# Antibody Recognition of a Phage Tail Assembly Protein: A Study in Side-Chain Replacement

The target is a phage tail assembly protein from Chromobacterium, possibly one domain of it. The binder is an antibody Fv, with a heavy chain (HC) and a light chain (LC), each numbered sequentially from its first residue.

Target: MAVKEYQLSAPIEAHGETLTVLSLSQPTNRQVQEIGMLPYRVSDDGTPQPLPQWCARYIAKSASIPPSSVDQIALHDFNELCWAMVGFFMKPESKP

Starting antibody, HC then LC: VH: EVQLVQSGAEVKKPGESLKISCKGSGYSFTSSFIGWVRQMPGEGLEWLGIIYPRNSKTKYSPSFQGQVTISVDKSINTAYLHWSSLKASDTAMYFCARTGSEILPGGIVPGYFDPWGQGTLVTVSS VL: EIQMTQSPSTLSASVGDRVTITCRASQSPFFFFAWYQQKPGKAPKLLIYKADELESGVPSRFSASGSGTEFTLTISGLQPDDFATYYCQQHFFWTYAFGQGTKVEIK

Computed backbone of the complex, before any changes:
């Protein structure tokens, strides 16, 4: 379905290729069930907090890359991607 | 339909108090946040603060902390912006807006503004 | 907190032009980013949410992109109804900041 492209600040190796861009697909219900945990928890004030261990698994599935390739992602890119995963679970409530 | 209807224009003198209102309809008033935004004549938008009607928890912009009070009366689905002592520099258009994004498991966080009220013009002059 | 710098402040354009408005953030607001349109004497109207999603009823000539600290709003094929002031907004949980606005004028 809708795919978002993310430009990496540094290349990674996946599937025998060098990648500089990730194509992020919305996780399917099956993928969520296979992981078994949401990529975030909700704090007492309602704010989502990414769970890095689980976000990494969602990034791997969303970008169709091996988990070992996720380990290569620069930390600031990883942080951006964690929030992108959380974003797939946010439904706008303000719409008329 | 979701609507925010604001109280009418006000003309005041410095030192006077004022409370303007924003009434929500067409949704569960306590399930969303209300934000307030100022627009000075010919200028851009400035966030003042936000309130969660369910528990009256508020957050003010640092620039406006202590200058205004945001409150709600959830029995009549109404939010308020209140000045205890107006200044000429308070002359502006004031908007309210609804905000909130649902996130599992059933939480809500402040988000983008939609819809907006029609605005209340406040004029403060000697 | 995250500060927004919007450019240009004013943009003169003709019907049919492609125009681009840019906002830069002092640090990433991630996807907690929106664009609004405001016509004189009216309340702002939501155009874009989640950085690049069109709000229902917004014409497809509007598009937005961005990640990290740079965000753009593009109007492809400017129409008379599009002459207005545009604002970007970050809304990273409990904090809000608007860009200073871009007025799109007929020229």
């Amino acid at each position: 379905m809708a795919v978002k492209e993310y430009q990496l600040s540094a290349p990674i190796e996946a599937h025998g290729e060098t990648l500089t861009v990730l194509s992020l697909s919305q996780p399917t219900n099956r993928q969520v069930q296979e992981i078994g945990m949401l990529p975030y928890r909700v704090s007492d004030d309602g704010t989502p907090q990414p769970l890095p261990q689980w976000c990494a698994r969602y990034i791997a599935k969303s970008a169709s890359i091996p988990p070992s390739s996720v380990d290569q992602i620069a930390l600031h890119d990883f942080n951006e991607l964690c929030w992108a995963m959380v974003g797939f679970f946010m439904k706008p409530e303000s719409k008329p | 339909e979701v609507q925010l209807v604001q109280s009418g224009a006000e003309v005041k003198k410095p030192g006077e108090s004022l409370k303007i209102s924003c009434k929500g309809s067409g949704y569960s008033f306590t399930s969303s946040f209300i934000g307030w935004v100022r627009q000075m004549p010919g200028e851009g938008l400035e966030w003042l603060g936000i309130i969660y009607p369910r528990n009256s928890k508020t957050k003010y912009s640092p620039s406006f902390q202590g200058q205004v009070t945001i409150s709600v009366d959830k029995s009549i689905n109404t939010a308020y912006l209140h000045w205890s002592s107006l200044k000429a520099s308070d002359t502006a258009m004031y908007f309210c807006a609804r905000t909130g994004s649902e996130i599992l498991p059933g939480g809500i966080v402040p988000g983008y503004f939609d819809p907006w009220g029609q605005g209340t013009l406040v004029t403060v002059s000697s | 907190e995250i500060q927004m710098t919007q450019s240009p402040s004013t943009l003169s354009a003709s019907v049919g032009d492609r125009v681009t408005i840019t906002c830069r953030a002092s640090q990433s607001p991630f996807f907690f980013f929106a664009w609004y349109q405001q016509k004189p004497g009216k309340a702002p109207k939501l155009l874009i949410y989640k950085a690049d999603e069109l709000e229902s009823g917004v014409p497809s000539r509007f598009s937005a992109s961005g990640s990290g600290t740079e965000f753009t709003l593009t109007i492809s094929g400017l129409q008379p109804d599009d002459f207005a002031t545009y604002y970007c907004q970050q809304h990273f949980f409990w904090t809000y900041a608007f860009g200073q606005g871009t007025k799109v004028e007929i020229k």

All structures and binding outcomes described here were computed; none was measured.

## The site

The target offers a greasy patch built around Trp83 and Met90, flanked by Tyr40, Val42, Pro48 and Pro92. Charged residues surround it: Lys4, Glu80, Lys91, Glu93 and Lys95.

In the starting model, the light chain covered Trp83 with aromatic rings, from Phe30, Phe31 and Phe32 in CDR-L1 and from Phe92 and Phe93 in CDR-L3. LC Ser28 hydrogen-bonded to target Glu80, and LC Asp52 formed a salt bridge with target Lys4. The long CDR-H3 loop ran along the other side, placing HC Ile103 against Tyr40, Pro48 and Met90 of the target, and HC Val109 against Gly46 and Thr47.

Each trial below tested one or more replacements on the template, meaning the best-scoring design at that point.

## Trial 1: HC isoleucine 103 to tryptophan, LC phenylalanine 32 to tryptophan

With both replacements made, the variant scored far below the template, which was kept. HC Ile103 had packed on target Tyr40, Pro48 and Met90, and LC Phe32 on Trp83 and Met90. The variant's placement on the target was too uncertain for its new contacts to be read. Two larger side chains may have been too bulky for these places, but the trial cannot say which mattered more.

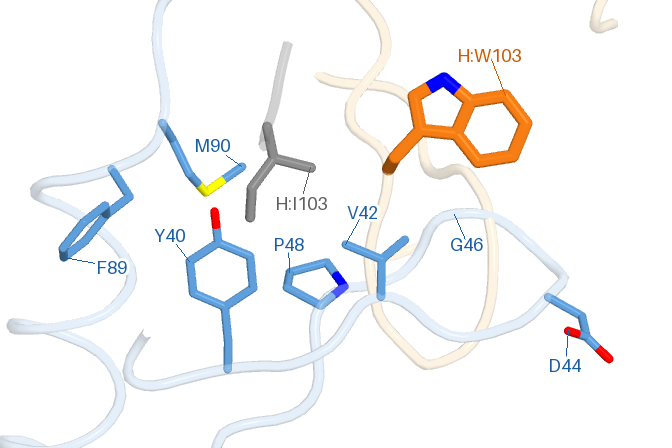
HC isoleucine 103 to tryptophan, laid onto the earlier pose near target Tyr40, Pro48 and Met90; the old side chain is gray, the new one orange and the target blue. Here and below, any dashes link polar atoms that lie close in one sampled model; the description keeps to bonds found in a majority of the models.

## Trial 2: HC leucine 104 to alanine, LC phenylalanine 93 to leucine

This pair was inferior to the template by the predicted score, and the template stood. HC Leu104 had made a backbone hydrogen bond to target Tyr40, while LC Phe93 had packed on Thr47, Pro48 and Trp83. No reliable pose emerged for the variant. Both replacements trimmed nonpolar bulk, and leucine also lacks the ring that phenylalanine had set against Trp83; either loss could have contributed.

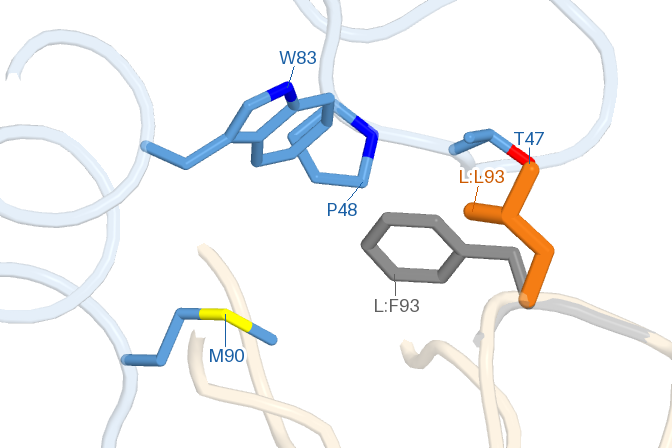
LC phenylalanine 93 to leucine, laid onto the earlier pose beside target Thr47, Pro48 and Trp83.

## Trial 3: HC lysine 57 to glutamate, LC aspartate 52 to glycine

Together these replacements scored far below the template, so neither was carried forward. LC Asp52 had formed a salt bridge with target Lys4, which glycine, having no side chain, cannot do. HC Lys57, in CDR-H2, had only a marginal contact with target Asp45, and glutamate reversed its charge. Lost or reversed charge pairing is a plausible cause, though the two effects were not separated and the variant's pose was unreliable.

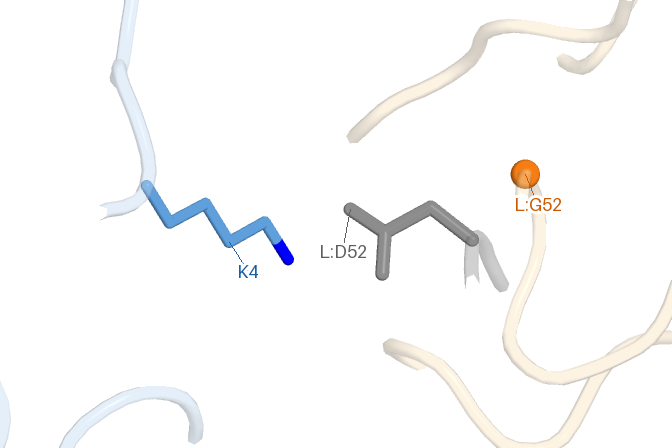
LC aspartate 52 to glycine, opposite target Lys4.

## Trial 4: HC tyrosine 112 to arginine, HC aspartate 114 to methionine

The predicted score was level with the template's, and the template was retained. HC Tyr112 had packed on target Pro92; its arginine successor only grazed Glu93. HC Asp114 had touched Ser94 and Lys95 lightly, and methionine found no lasting partner. Elsewhere, HC Leu104 gained packing on Tyr40, Pro48 and Val86, while HC Ile103 left Tyr40 and Pro48 and the backbone bond from HC Glu102 to Lys91 disappeared. These gains and losses may have roughly balanced.

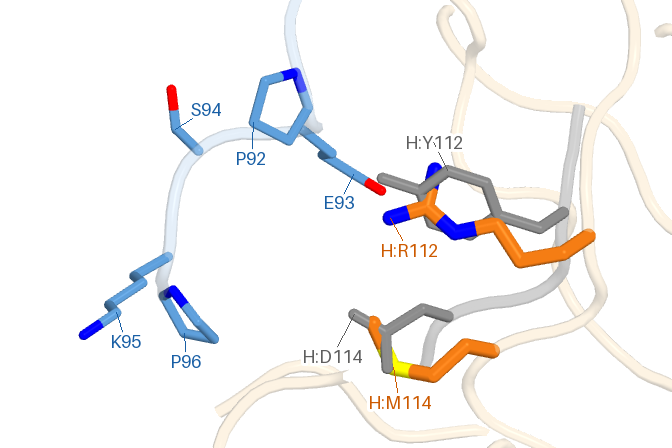
HC tyrosine 112 to arginine and HC aspartate 114 to methionine, near target Pro92, Glu93 and Lys95.

## Trial 5: HC glutamate 102 to tyrosine, HC glycine 107 to valine, LC phenylalanine 30 to histidine

The triple replacement scored above the template and became the new one. HC Glu102 had offered a backbone bond to target Lys91; Tyr102 instead packed on Met90 and Pro92. HC Gly107 had touched nothing steadily, whereas Val107 packed on Val42. LC His30 kept packing on Trp83 and added hydrogen bonds to Glu80 and Trp83.

The loop also shifted. HC Ile103 left Tyr40, Pro48 and Met90 for Pro92 and a backbone bond with Lys91, and HC Ser101 gained a backbone bond with Glu93. Added nonpolar and polar contacts probably helped, but the three replacements cannot be ranked.

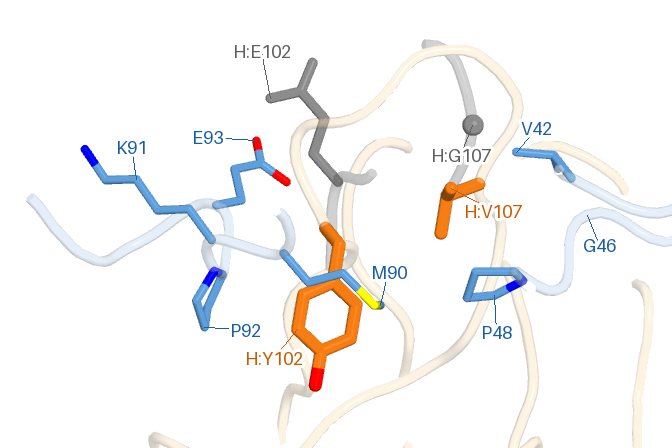
HC glutamate 102 to tyrosine and HC glycine 107 to valine, among target Val42, Met90, Lys91 and Pro92.

## Trial 6: HC serine 101 to histidine

This single replacement was superior to the template by the predicted score and was carried forward. Serine 101 had met target Glu93 through a backbone-to-backbone hydrogen bond, and histidine kept the same bond. No other contact was seen to change, so the contacts do not account for the improvement.

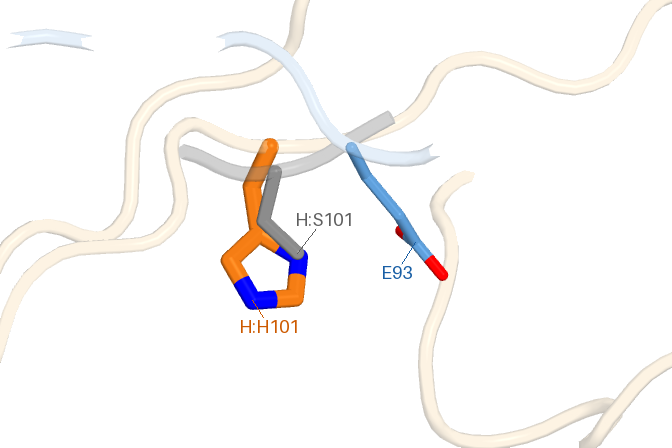
HC serine 101 to histidine, beside target Glu93.

## Trial 7: LC serine 28 to threonine, LC phenylalanine 31 to tryptophan, LC aspartate 52 to glutamine

The three replacements sent the predicted score far below the template, which remained in place. LC Ser28 had hydrogen-bonded to target Glu80, LC Phe31 had packed on Trp83, Gly87 and Met90, and LC Asp52 had held Lys4 in a salt bridge. The new complex could not be placed with confidence. Glutamine is uncharged and cannot replace that salt bridge, which may be part of the reason; the shares of the other two are unknown.

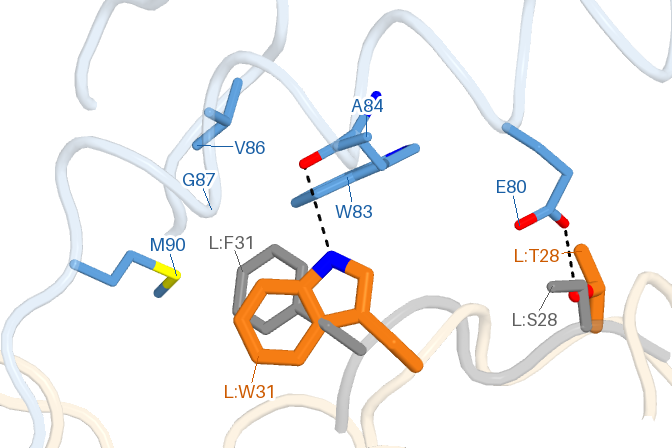
LC phenylalanine 31 to tryptophan and LC serine 28 to threonine, near target Glu80, Trp83 and Met90.

## Trial 8: HC glycine 100 to valine, HC valine 109 to leucine

Scoring above the template, this pair replaced it. HC Gly100 had hardly met target Glu93, while Val100 packed on Pro92. HC Val109 had packed on Thr47, and the longer Leu109 reached Pro48. HC His101 now also packed on Glu93, although HC Tyr102 lost Lys91 and HC Tyr112 lost Lys95. More nonpolar surface against the two prolines is a reasonable explanation, with the credit undivided.

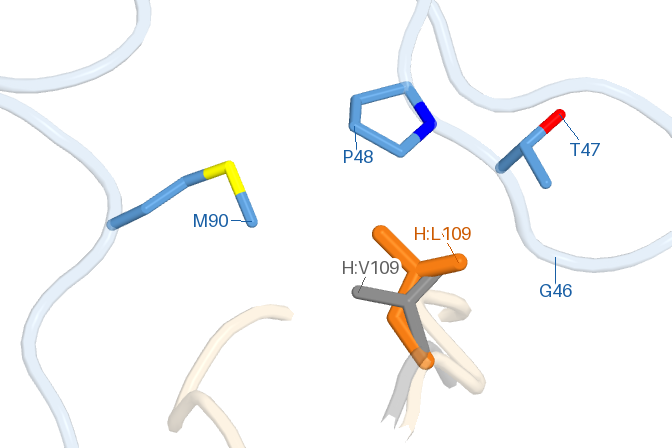
HC valine 109 to leucine, near target Gly46, Thr47 and Pro48.

## Trial 9: HC leucine 104 to phenylalanine

The variant fell far below the template in predicted score and was dropped. Leucine 104 had packed on target Tyr40; phenylalanine did too, and added Phe89. Yet HC Val107 lost its packing on Val42. The larger ring may have disturbed the neighboring loop, at a cost beyond what the extra contact returned.

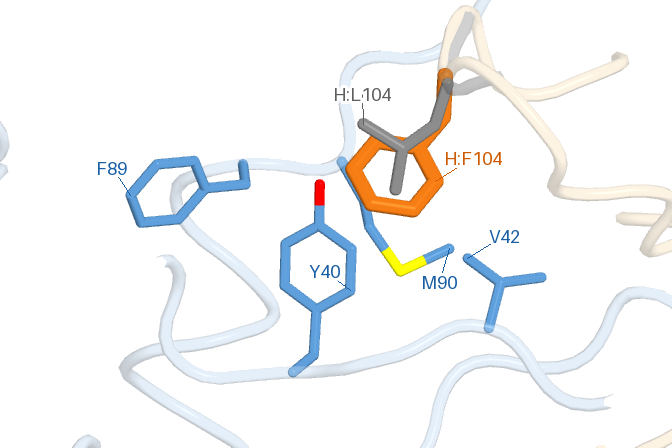
HC leucine 104 to phenylalanine, beside target Tyr40, Val42 and Phe89.

## Trial 10: HC histidine 101 to serine, HC proline 105 to glutamine, LC histidine 30 to tyrosine

This combination was far inferior by the predicted score, leaving the template unchanged. HC Ser101 kept the backbone bond with target Glu93 but lost the side-chain packing. HC Gln105 gained packing on Tyr40 and Val42 and a bond to the backbone of Val42, where proline had made only slight contact. LC Tyr30 packed on Asn79, Glu80 and Trp83, but exchanged hydrogen bonds to Glu80 and Trp83 for one to Asn79.

Elsewhere, HC Ile103 lost Pro92 and its backbone bond with Lys91, and HC Ile108 lost its backbone bond with Gly46. Those losses may outweigh the local gains.

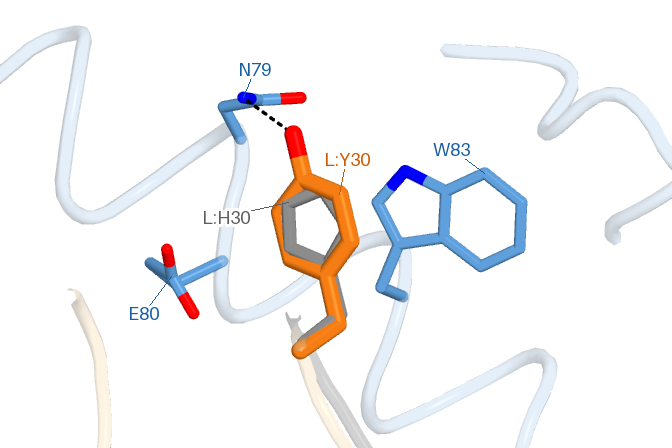
LC histidine 30 to tyrosine, near target Asn79, Glu80 and Trp83.

## Trial 11: HC histidine 101 to serine

Tested alone, this replacement scored about the same as the template, which was kept. Serine retained the backbone bond with target Glu93 and gave up only histidine's packing there, a contact that seems to count for little in this setting. The large drop in the previous trial therefore probably came from HC glutamine 105, LC tyrosine 30 or the combination.

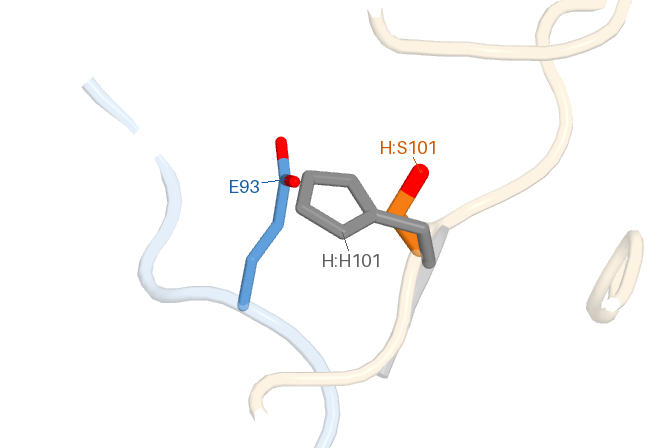
HC histidine 101 to serine, beside target Glu93.

## Trial 12: LC tyrosine 49 to arginine

The predicted score dropped far below the template's, and tyrosine stayed. This framework residue had packed on target Pro92 and Lys95; arginine kept no steady contact. HC Tyr102 and HC Ile103 also came away from Pro92, and HC Ile108 lost its backbone bond with Gly46. Loss of the aromatic ring is the likeliest reason.

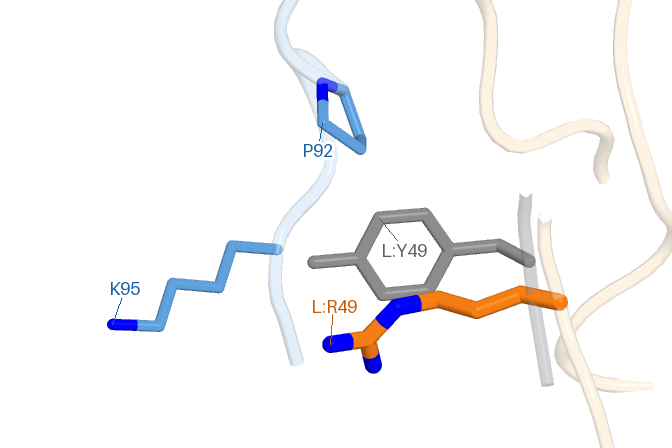
LC tyrosine 49 to arginine, near target Pro92 and Lys95.

## Trial 13: LC phenylalanine 32 to leucine, LC phenylalanine 93 to tyrosine

The pair scored below the template and was not adopted. LC Phe32 had packed on target Trp83 and Met90, but Leu32 held neither. LC Tyr93 kept phenylalanine's packing on Thr47, Pro48 and Trp83 and added a hydrogen bond to the backbone of Pro48. In CDR-H3, Ile103 lost Pro92, Val107 lost Val42 and Leu109 lost Pro48. The missing ring at LC 32 may be to blame, though the pair was never split.

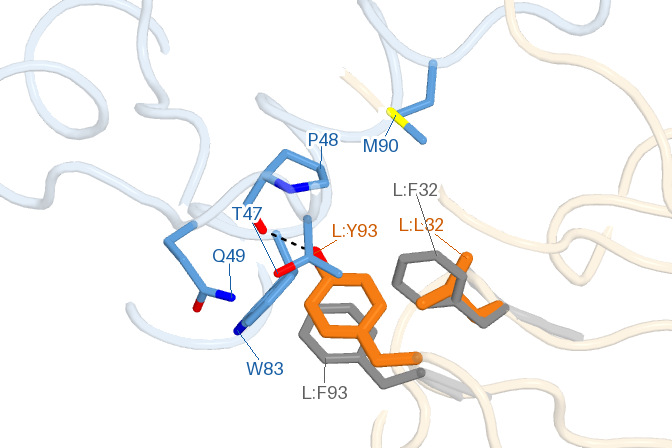
LC phenylalanine 93 to tyrosine and LC phenylalanine 32 to leucine, around target Pro48, Trp83 and Met90.

## Trial 14: LC serine 28 to phenylalanine, LC phenylalanine 31 to tyrosine, LC tyrosine 49 to serine

These three replacements together scored far below the template, which was retained. They affected the hydrogen bond to target Glu80, the packing on Trp83, Gly87 and Met90, and the packing on Pro92 and Lys95. The model gave no dependable position for the variant. Serine 49, like arginine before it, removed the aromatic ring, a probable contributor; the other two remain unresolved.

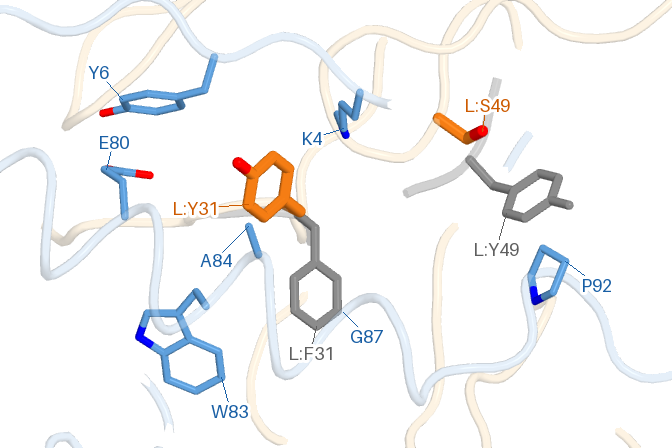
LC phenylalanine 31 to tyrosine and LC tyrosine 49 to serine, near target Trp83, Gly87 and Pro92.

## Trial 15: HC valine 107 to threonine

Threonine scored far below the template and was rejected. Like valine, it packed on target Val42, and it added contact with Gly46 and a hydrogen bond to that residue's backbone. But HC Ile108 lost its own backbone bond with Gly46, HC Ile103 lost Pro92 and HC His101 lost its packing on Glu93. A polar group here may have cost more than its new bond supplied.

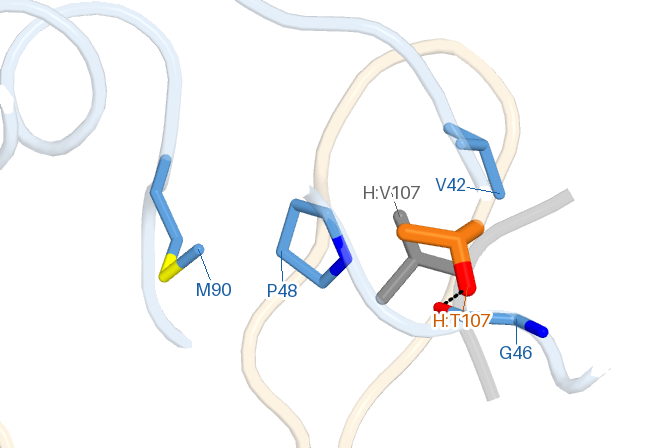
HC valine 107 to threonine, near target Val42, Gly46 and Pro48.

## The final design

The best design was the template set in trial 8. It carries HC valine 100, histidine 101, tyrosine 102, valine 107 and leucine 109, with LC histidine 30, and its predicted score was far above that of the starting antibody.

Final antibody, HC then LC: VH: EVQLVQSGAEVKKPGESLKISCKGSGYSFTSSFIGWVRQMPGEGLEWLGIIYPRNSKTKYSPSFQGQVTISVDKSINTAYLHWSSLKASDTAMYFCARTVHYILPGVILPGYFDPWGQGTLVTVSS VL: EIQMTQSPSTLSASVGDRVTITCRASQSPHFFFAWYQQKPGKAPKLLIYKADELESGVPSRFSASGSGTEFTLTISGLQPDDFATYYCQQHFFWTYAFGQGTKVEIK

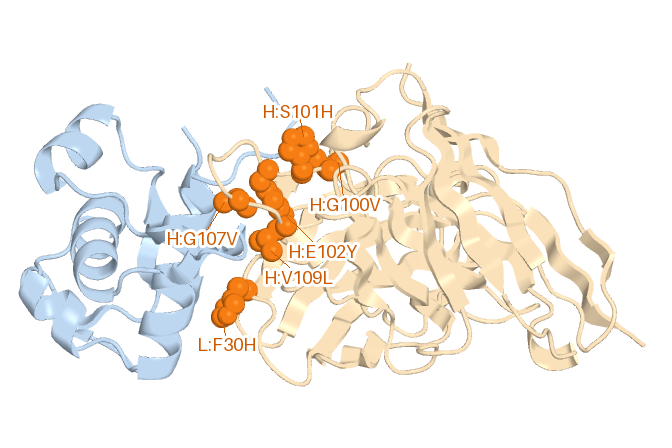
The whole final complex, with the target pale blue, the binder pale orange and the side chains that differ from the start as orange spheres.

## What this target wants from a binder

The predictions favor an aromatic light-chain surface over target Trp83 and Met90. Phenylalanine is the best-supported choice at LC 31, 32 and 93, since every variant there scored lower, though always in company with other replacements. At LC 30, histidine, which both packs and hydrogen-bonds, appeared in a successful combination; tyrosine appeared in a failed one.

LC Tyr49 deserves protection. Arginine failed there alone, and serine failed in a group. An acidic residue at LC 52 suits target Lys4: both uncharged substitutes appeared in variants that scored far lower, although never alone. Serine at LC 28, facing Glu80, is best left in place on similarly shared evidence.

In CDR-H3, the predictions favor compact nonpolar side chains: valine at 100 and leucine at 109 toward the prolines, and valine at 107 against Val42. Tyrosine at 102 suits Met90 and Pro92. Leucine at 104 should stay, as phenylalanine alone was much worse. HC 101 is more tolerant, with histidine and serine nearly equal in the final setting.

The main things to avoid are oversized rings in the packed loop, polar groups at HC 107 and loss of the ring at LC 49. A new local contact is not enough if the rest of CDR-H3 loses its hold on Gly46 and Pro92.